User: The target is an L,D-TPase catalytic domain-containing protein from Alphaproteobacteria.

Target sequence: MRRAQVAKQTGAATSAQGRPPGALGLLRVRPLPGDPTRGTLIAGGVVIPCALGRSGITTQKREGDGASPRGIFRLRGGFYRPDRFPVRPVSALPLRATRRDDGWCDAPQDRRYNRPIRLPSTAASAEQLWRDDGLYDLVIDLDYNRGPIRPGRGSAIFLHIARSGYRPTEGCVALKPADLLRLLRRLGPGTRMKIGR

Starting nanobody binder: EVQLVESGGGLVQPGRSLTLSCAASGFDFRYSLMGWYRQAPGKQRELVAAILGDRTIYADSVKGRFTISRDNAKNSIYLQMNSLRPEDTALYYCAKNLRFFSTKPRGDDKDYWGQGTQVTVSS

Predicted starting complex, target first:
């Protein structure tokens, strides 16, 4: 893969009026009272319902615990299904078309843990990002456990599409498809997500 | 409603061959990551072979003896097992998405594995 970050330009600063409106600085994710698997994502005055991990929010995340990590995370960019979105969704985040062989290693003992990998792989466990159920039709990579990667502390924590009825995730934050599409228009490389409190 | 139905297991003598089949339904089979896993008594489930499109990969213990293949017209994958050894005795599972038992249960993870077919290699 080419080093596209060398060619990254701050084209958003080319306007005589300054940056185009829409790039948010902070998304705030908080659990609902009485239901720790549901929450709200607050985005510049807009309140968006979301699903959270089946075990709520934790400061002590482990692989497989089903919890969303408390903290502040960068949005590292993401993936979109090119068969579902013939035109790349509008966002200042870098979005890459998902390939059928894109995977994400979630095997804690593997040196590729919590990294993109190509499938099939000898890793003991990996997710295929090209899902049939549409949950990863849009995926934003959060930087949880990405610098440095600690084995067993959790992997594949994304912002993605919610199941019907906002059924709990395994730790990701999930939105309805229309909500996620609208939110993407307001996200950029400087946007952070705060989960908890 | 993913369904995976394995067949072809049985009792065979060492050195013989056996072919496992897995019929799949409820998803877009042609471009799905599919594979075979096995679990012997007292051991963890382990990858045997996987296929995605034309790409295949094998566990070291079976390379040169086992071949995975797919037939998109029949929505099926196969495992040709040659030169069988007693160490190949296990319950063999067909799988979609090829996740081992992650410590991350998903509500539908059971629907991505078949019930398994027993292979016993014994004299």
């Amino acid at each position: 893969m080419r080093r596209a970050q060398v060619a990254k330009q701050t084209g958003a600063a080319t306007s005589a009026q300054g940056r185009p409106p829409g790039a948010l600085g902070l998304l705030r994710v908080r659990p609902l009272p009485g239901d720790p698997t549901r929450g709200t994502l607050i985005a510049g005055g807009v309140v968006i319902p979301c699903a959270l991990g089946r075990s709520g929010i934790t400061t002590q995340k482990r692989e497989g615990d089903g919890a969303s990590p408390r903290g502040i995370f960068r949005l590292r960019g993401g993936f979109y299904r090119p068969d579902r979105f013939p035109v790349r969704p509008v966002s200042a985040l870098p979005l890459r078309a998902t390939r059928r062989d894109d995977g994400w290693c979630d095997a804690p003992q593997d040196r590729r843990y919590n990294r993109p990998i190509r499938l099939p792989s000898t890793a003991a466990s990996a997710e295929q990002l090209w899902r049939d159920d549409g949950l990863y039709d849009l995926v934003i990579d959060l930087d949880y456990n990405r610098g440095p990667i600690r084995p067993g502390r959790g992997s594949a924590i994304f912002l993605h599409i919610a199941r019907s009825g906002y059924r709990p995730t395994e730790g990701c934050v999930a939105l309805k498809p229309a909500d996620l599409l609208r939110l993407l228009r307001r996200l950029g490389p400087g946007t952070r997500m705060k989960i908890g409190r | 409603e993913v369904q995976l139905v394995e067949s072809g297991g049985g009792l065979v003598q060492p050195g013989r061959s056996l072919t496992l089949s897995c019929a799949a339904s409820g998803f877009d089979f042609r471009y799905s990551l599919m594979g075979w896993y096995r679990q012997a008594p007292g051991k963890q489930r382990e990858l045997v072979a996987a296929i995605l499109g034309d790409r295949t990969i094998y566990a070291d213990s079976v390379k040169g003896r086992f071949t995975i293949s797919r037939d998109n017209a029949k929505n099926s994958i196969y495992l040709q097992m040659n030169s069988l050894r007693p160490e190949d005795t296990a319950l063999y599972y067909c799988a979609k998405n090829l996740r081992f038992f992650s410590t991350k249960p998903r509500g539908d993870d059971k629907d991505y594995w078949g019930q398994g077919t027993q292979v016993t290699v014994s004299s």

Advisor: All structures and binding effects here are predicted from modelled interfaces, not measured.

User: If you tried Arg55Val+Thr56Leu+Lys104Leu in the binder, what outcome would you anticipate?

Advisor: A large predicted decline. Binder Arg55 originally forms a salt bridge with target Asp101, and binder Lys104 with target Glu63 and Asp106, while binder Thr56 makes little contact. Losing those charge pairs may explain it, but the variant cannot be placed reliably. The starting design remains the template.

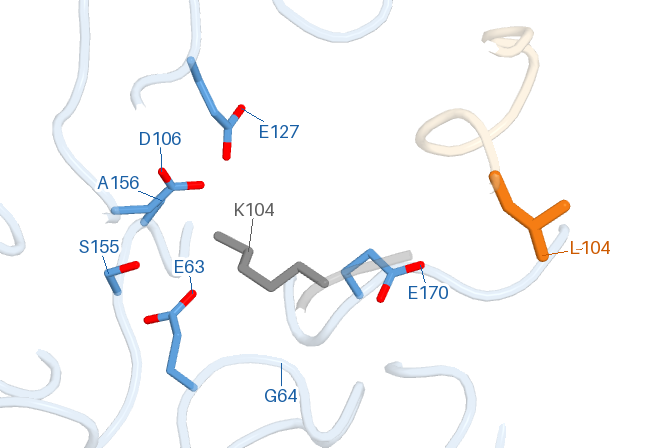
Lys104Leu overlaid on the earlier pose near target Glu63 and Asp106, with the old side chain gray, the new orange and target residues blue. Dashes in these pictures mark polar contacts in a single prediction; the text follows the consensus of the predictions, so the two can differ.

User: Is Ile57Val+Phe100Met predicted to improve binding?

Advisor: Yes, greatly, and this variant becomes the template. Binder Val57 keeps isoleucine's packing against target Pro120, Ser121 and Thr122. Binder Phe100 only grazes the target, whereas Met100 hydrogen-bonds through its backbone to target Ser125. That may help, though neither replacement is tested alone.

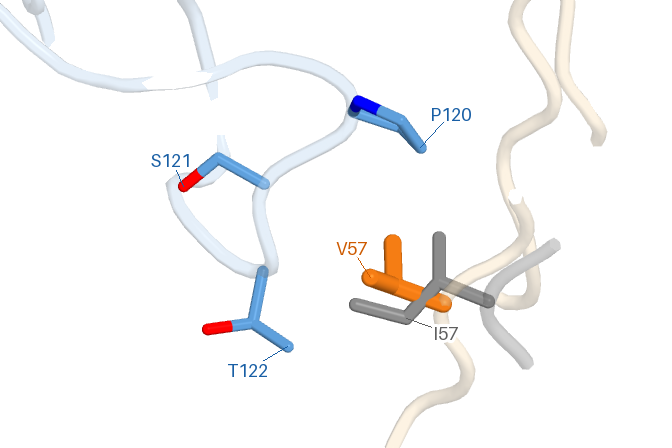
Ile57Val beside target Pro120, Ser121 and Thr122.

User: Does Tyr31Ala+Leu33Val+Phe101Thr push predicted affinity up or down?

Advisor: Neither direction, it seems, so the template stays. The smaller side chains give up packing on target Arg100, Leu119, Pro120, Ala107 and Pro108, while binder Val33 picks up target Gln128. The lost contacts may be dispensable, or offset by the gain.

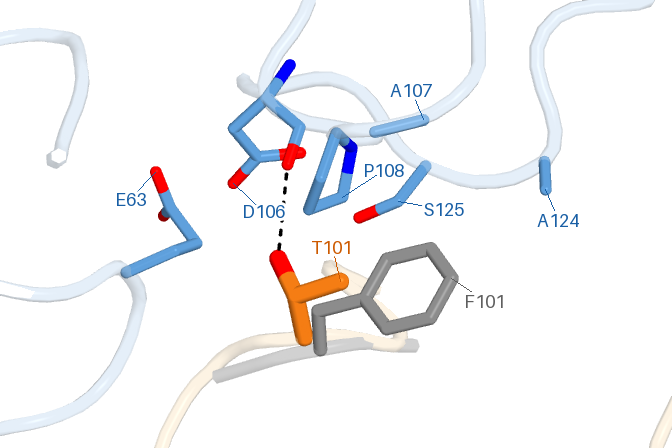
Phe101Thr near target Ala107, Pro108 and Ser125.

User: In which direction does Arg99Tyr+Phe101Asn+Ser102Gly+Asp109Gly push modelled binding?

Advisor: Downward. Binder Tyr99 reaches target Leu119 and Ser121, and binder Asn101 hydrogen-bonds to target Glu63. However, three contacts disappear: binder Tyr37 with target Ala124, binder Leu47 with target Thr122, and binder Leu98 with target Ala126. The glycines may also loosen the binder's CDR3 loop.

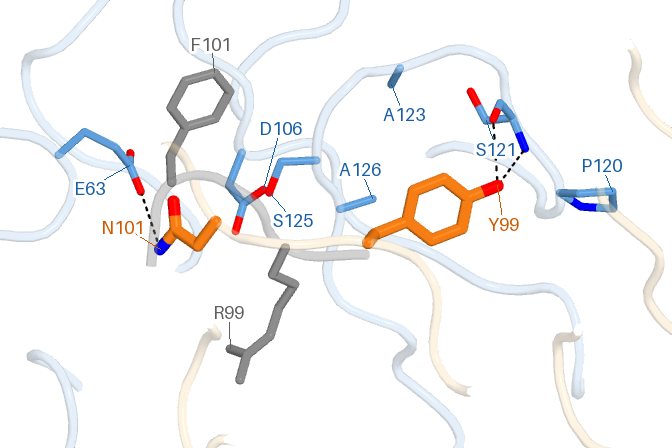
Arg99Tyr+Phe101Asn near target Glu63, Ser121 and Ser125.

User: What happens to binding when the binder carries Leu52Gln+Asp108Lys+Asp109Tyr?

Advisor: It is predicted to deteriorate sharply. Polar Gln52 in the binder loses leucine's hydrophobic contact with target Leu119. Binder position 108 trades a salt bridge with target Arg163 for one with Glu127, while binder Tyr109 stays against target Arg131. The binder shifts, again losing contacts with target Thr122, Ala124 and Ala126.

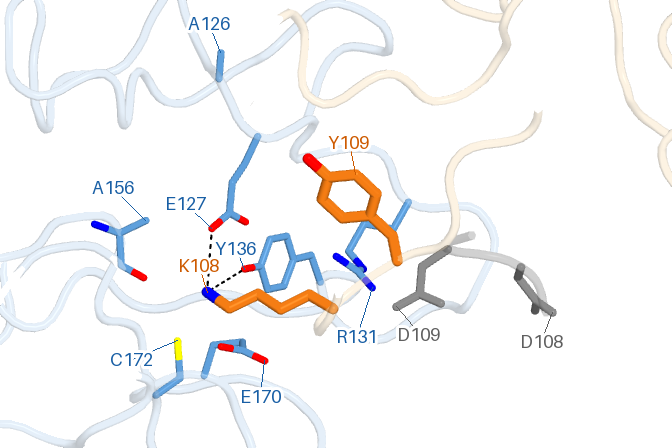
Asp108Lys+Asp109Tyr near target Glu127 and Arg131, with the old binder overlaid on the new pose.

User: What would you anticipate for binding with Arg55Lys+Asn97Ser?

Advisor: A predicted decline. Binder Lys55 keeps the salt bridge to target Asp101 but loses arginine's packing on target Arg118 and hydrogen bond to the Leu119 backbone. Binder position 97 hardly engages either way. This suggests that arginine's broad guanidinium group offers more than charge.

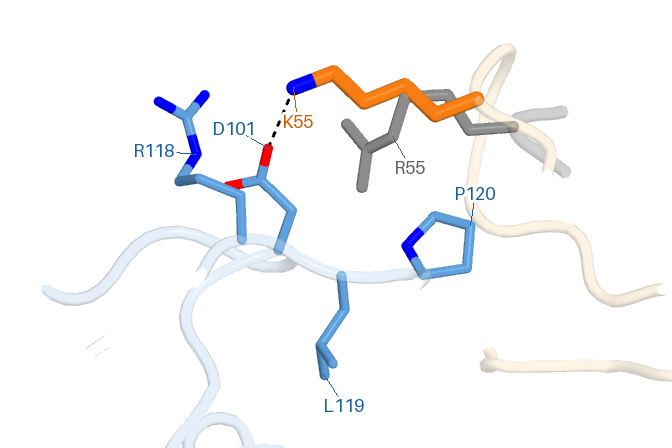
Arg55Lys beside target Asp101, Arg118 and Leu119.

User: Is Val57Tyr+Phe101Lys+Lys104Val+Asp108Lys expected to improve binding?

Advisor: No, it comes out much worse. Binder positions 101 and 104 lose their hold on the target, and binder Tyr57 lacks valine's contact with target Ser121. Binder Lys108 again pairs with target Glu127 in a shifted pose, so a new salt bridge need not mean a better design.

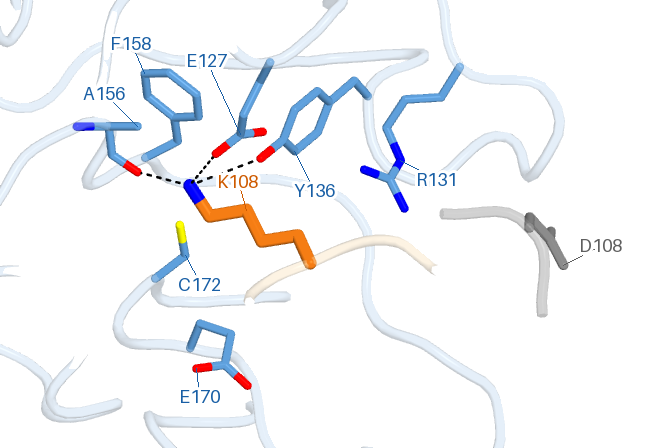
Asp108Lys near target Glu127 and Tyr136, with the old binder overlaid on the new pose.

User: In your opinion, does Asn97Ile+Met100Trp+Lys110Arg push predicted affinity up or down?

Advisor: Up, making this the template. The pose shifts, and binder Trp100 lies against target Leu119, Pro120, Ser121, Ser125 and Ala126, hydrogen-bonding to the backbones of Ser121, Ala123 and Ala126. Its large ring system, with an NH donor, plausibly suits this loop better than methionine. Binder Ile97 also gains a backbone hydrogen bond to target Gln128, so the credit may be shared. Binder Arg110 sits near like-charged target Arg131.

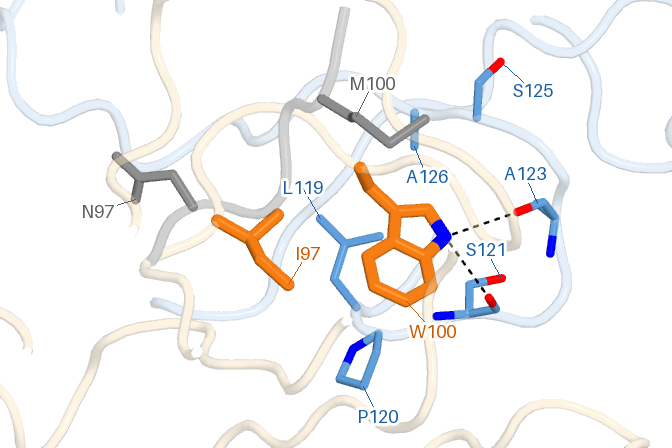
Met100Trp+Asn97Ile with target Leu119, Pro120 and Ala126, and the old binder overlaid on the new pose.

User: In which direction does Leu98Ser+Trp100Tyr+Ser102Phe+Arg110Glu push computed binding?

Advisor: Steeply downward. Binder Tyr100 lacks tryptophan's packing on target Leu119 and Ser125, and binder positions 100 and 102 both lose hydrogen bonds to target Ala123. Binder Ser98 gains a backbone hydrogen bond to target Gln128, and binder Glu110 removes a charge repulsion, apparently without compensating.

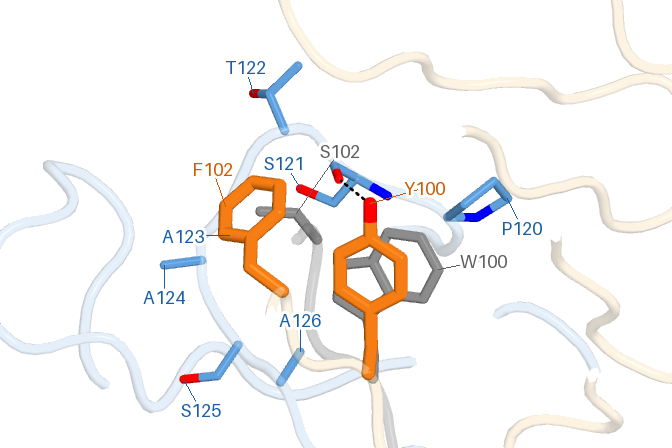
Trp100Tyr+Ser102Phe near target Ser121, Ala123 and Ala124.

User: What happens to binding with Tyr31Trp+Leu52Ile+Lys96Glu+Ser102Gly?

Advisor: It is expected to deteriorate badly. In the template, binder Lys96 forms a salt bridge with target Asp132, which glutamate could repel. Binder Tyr31, Leu52 and Ser102 also touch the target. No dependable pose emerges, so the cause remains uncertain.

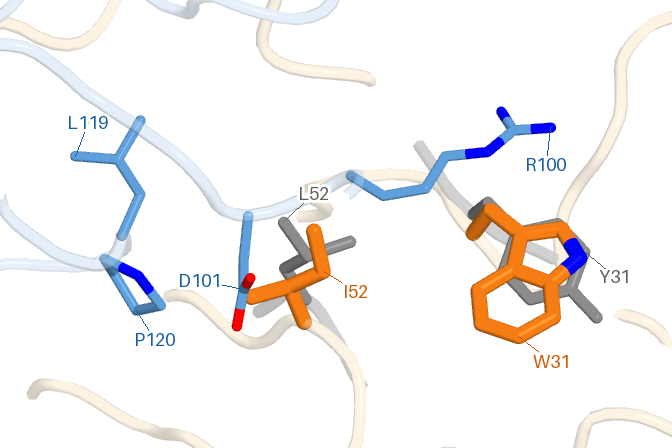
Leu52Ile+Tyr31Trp near target Arg100 and Asp101.

User: If you tried Arg55Gln+Trp100Tyr, what would you anticipate?

Advisor: A large decline in predicted binding. Binder Gln55 keeps target Pro120 but loses Arg118 and Leu119. Binder Tyr100 retains much of tryptophan's footprint, yet loses packing on target Ala126 and the Ala123 hydrogen bond. Either replacement could be responsible.

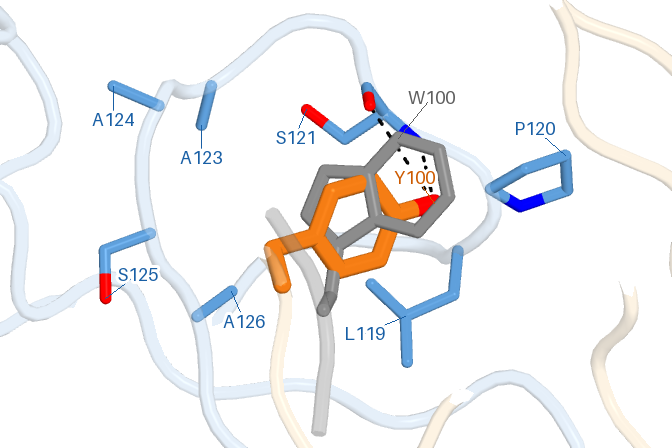
Trp100Tyr beside target Leu119, Ala123 and Ala126.

User: Does Tyr31Phe+Trp100Gln improve modelled binding?

Advisor: No, it makes it far worse. Binder Phe31 rests against target Arg100 just as tyrosine does. Binder Gln100 preserves tryptophan's hydrogen bonds but packs only against target Ser121, and the pose moves. Hydrogen bonds alone therefore seem insufficient here.

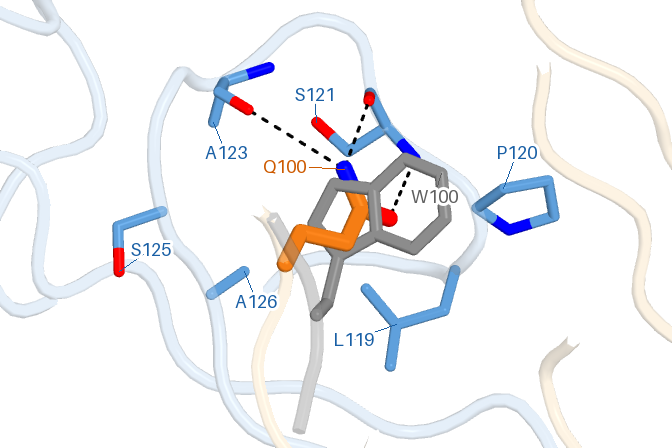
Trp100Gln beside target Pro120, Ser121 and Ala123.

User: Would you expect Ile97Leu+Leu98Val+Trp100Val to push affinity up or down?

Advisor: Down, by a wide predicted margin. Binder Val100 still touches target Leu119 and Pro120, but this short, nonpolar residue loses the hydrogen bonds to target Ser121 and Ala123. Backbone bonding to target Gln128 passes from binder position 97 to 98. A small hydrophobic side chain seems insufficient at position 100 too.

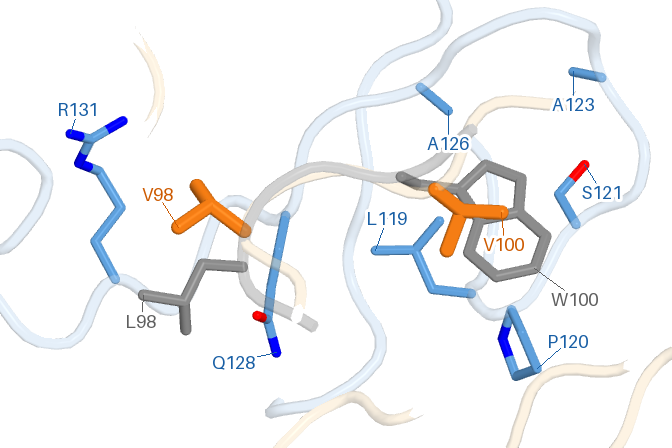
Trp100Val+Leu98Val near target Leu119, Pro120 and Gln128.

User: In which direction does Phe29Val+Tyr31Gly+Leu98Gln+Ser102Tyr push predicted binding?

Advisor: Upward, and this becomes the template. Where binder Leu98 only skims target Gln128 and Asp132, Gln98 hydrogen-bonds to both, which suggests that a polar residue fits here. Binder Tyr102 trades serine's hydrogen bond to target Ala123 for packing on Thr122. Binder Gly31 meets target Arg100 with a backbone hydrogen bond instead of packing, and binder position 29 stays out of contact. No single replacement can be credited.

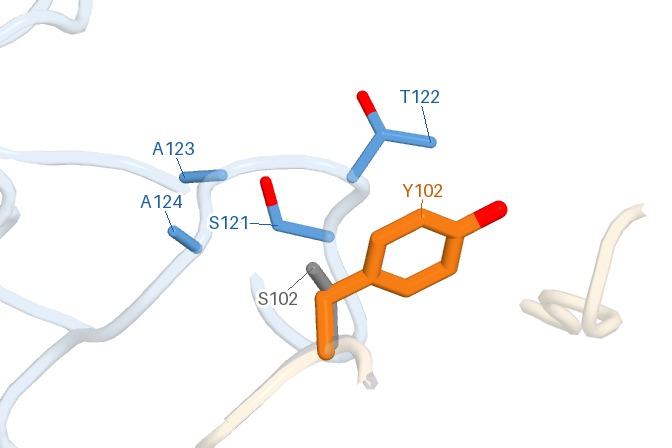
Ser102Tyr beside target Thr122, Ala123 and Ala124.

User: What happens to binding when the binder carries Leu52Tyr+Trp100Asp?

Advisor: It is predicted to deteriorate severely. Small, charged Asp100 in the binder leaves the loop that tryptophan covers and pairs with target Arg131. Binder Tyr52 adds contacts with target Arg100 and Pro120, but the pose shifts and the backbone hydrogen bonds from binder Ile97 and Gln98 to target Gln128 vanish.

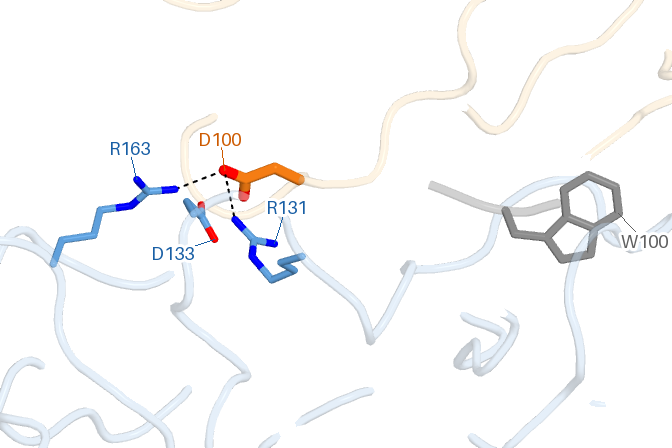
Trp100Asp near target Arg131, with the old binder overlaid on the new pose.

User: Which design is best overall?

Advisor: The current template, which is predicted to bind far better than the start and has a confidently modelled interface. It carries Phe29Val+Tyr31Gly+Ile57Val+Asn97Ile+Leu98Gln+Phe100Trp+Ser102Tyr+Lys110Arg, numbered sequentially along the chain rather than by an antibody scheme.

Final sequence: EVQLVESGGGLVQPGRSLTLSCAASGFDVRGSLMGWYRQAPGKQRELVAAILGDRTVYADSVKGRFTISRDNAKNSIYLQMNSLRPEDTALYYCAKIQRWFYTKPRGDDRDYWGQGTQVTVSS

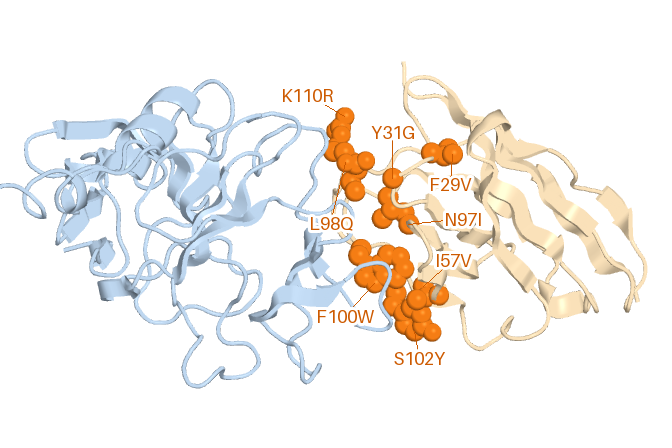
The final complex, with the target pale blue, the binder pale orange and side chains that differ from the start as orange spheres.

User: What does this target want from a binder?

Advisor: The predictions favor covering the target stretch from Leu119 to Ala126. Binder Trp100 is central, combining broad aromatic packing with hydrogen bonds to the target backbone. Nonpolar binder Leu33, Ala50 and Val57 gather around target Pro120, and binder Tyr102 covers target Thr122 and Ala124.

Around that core, they favor binder Arg55, Lys96 and Arg99 opposite target Asp101, Asp132 and Asp106, respectively. The backbones of binder positions 97 and 98 hold target Gln128, with polar binder Gln98 also reaching target Asp132.

They argue against replacing binder Trp100, Arg55 or Leu52, reversing the charge at binder positions 96 or 108, and gaining new contacts at the expense of the central target loop. Each caution is an inference, since every variant combines several replacements.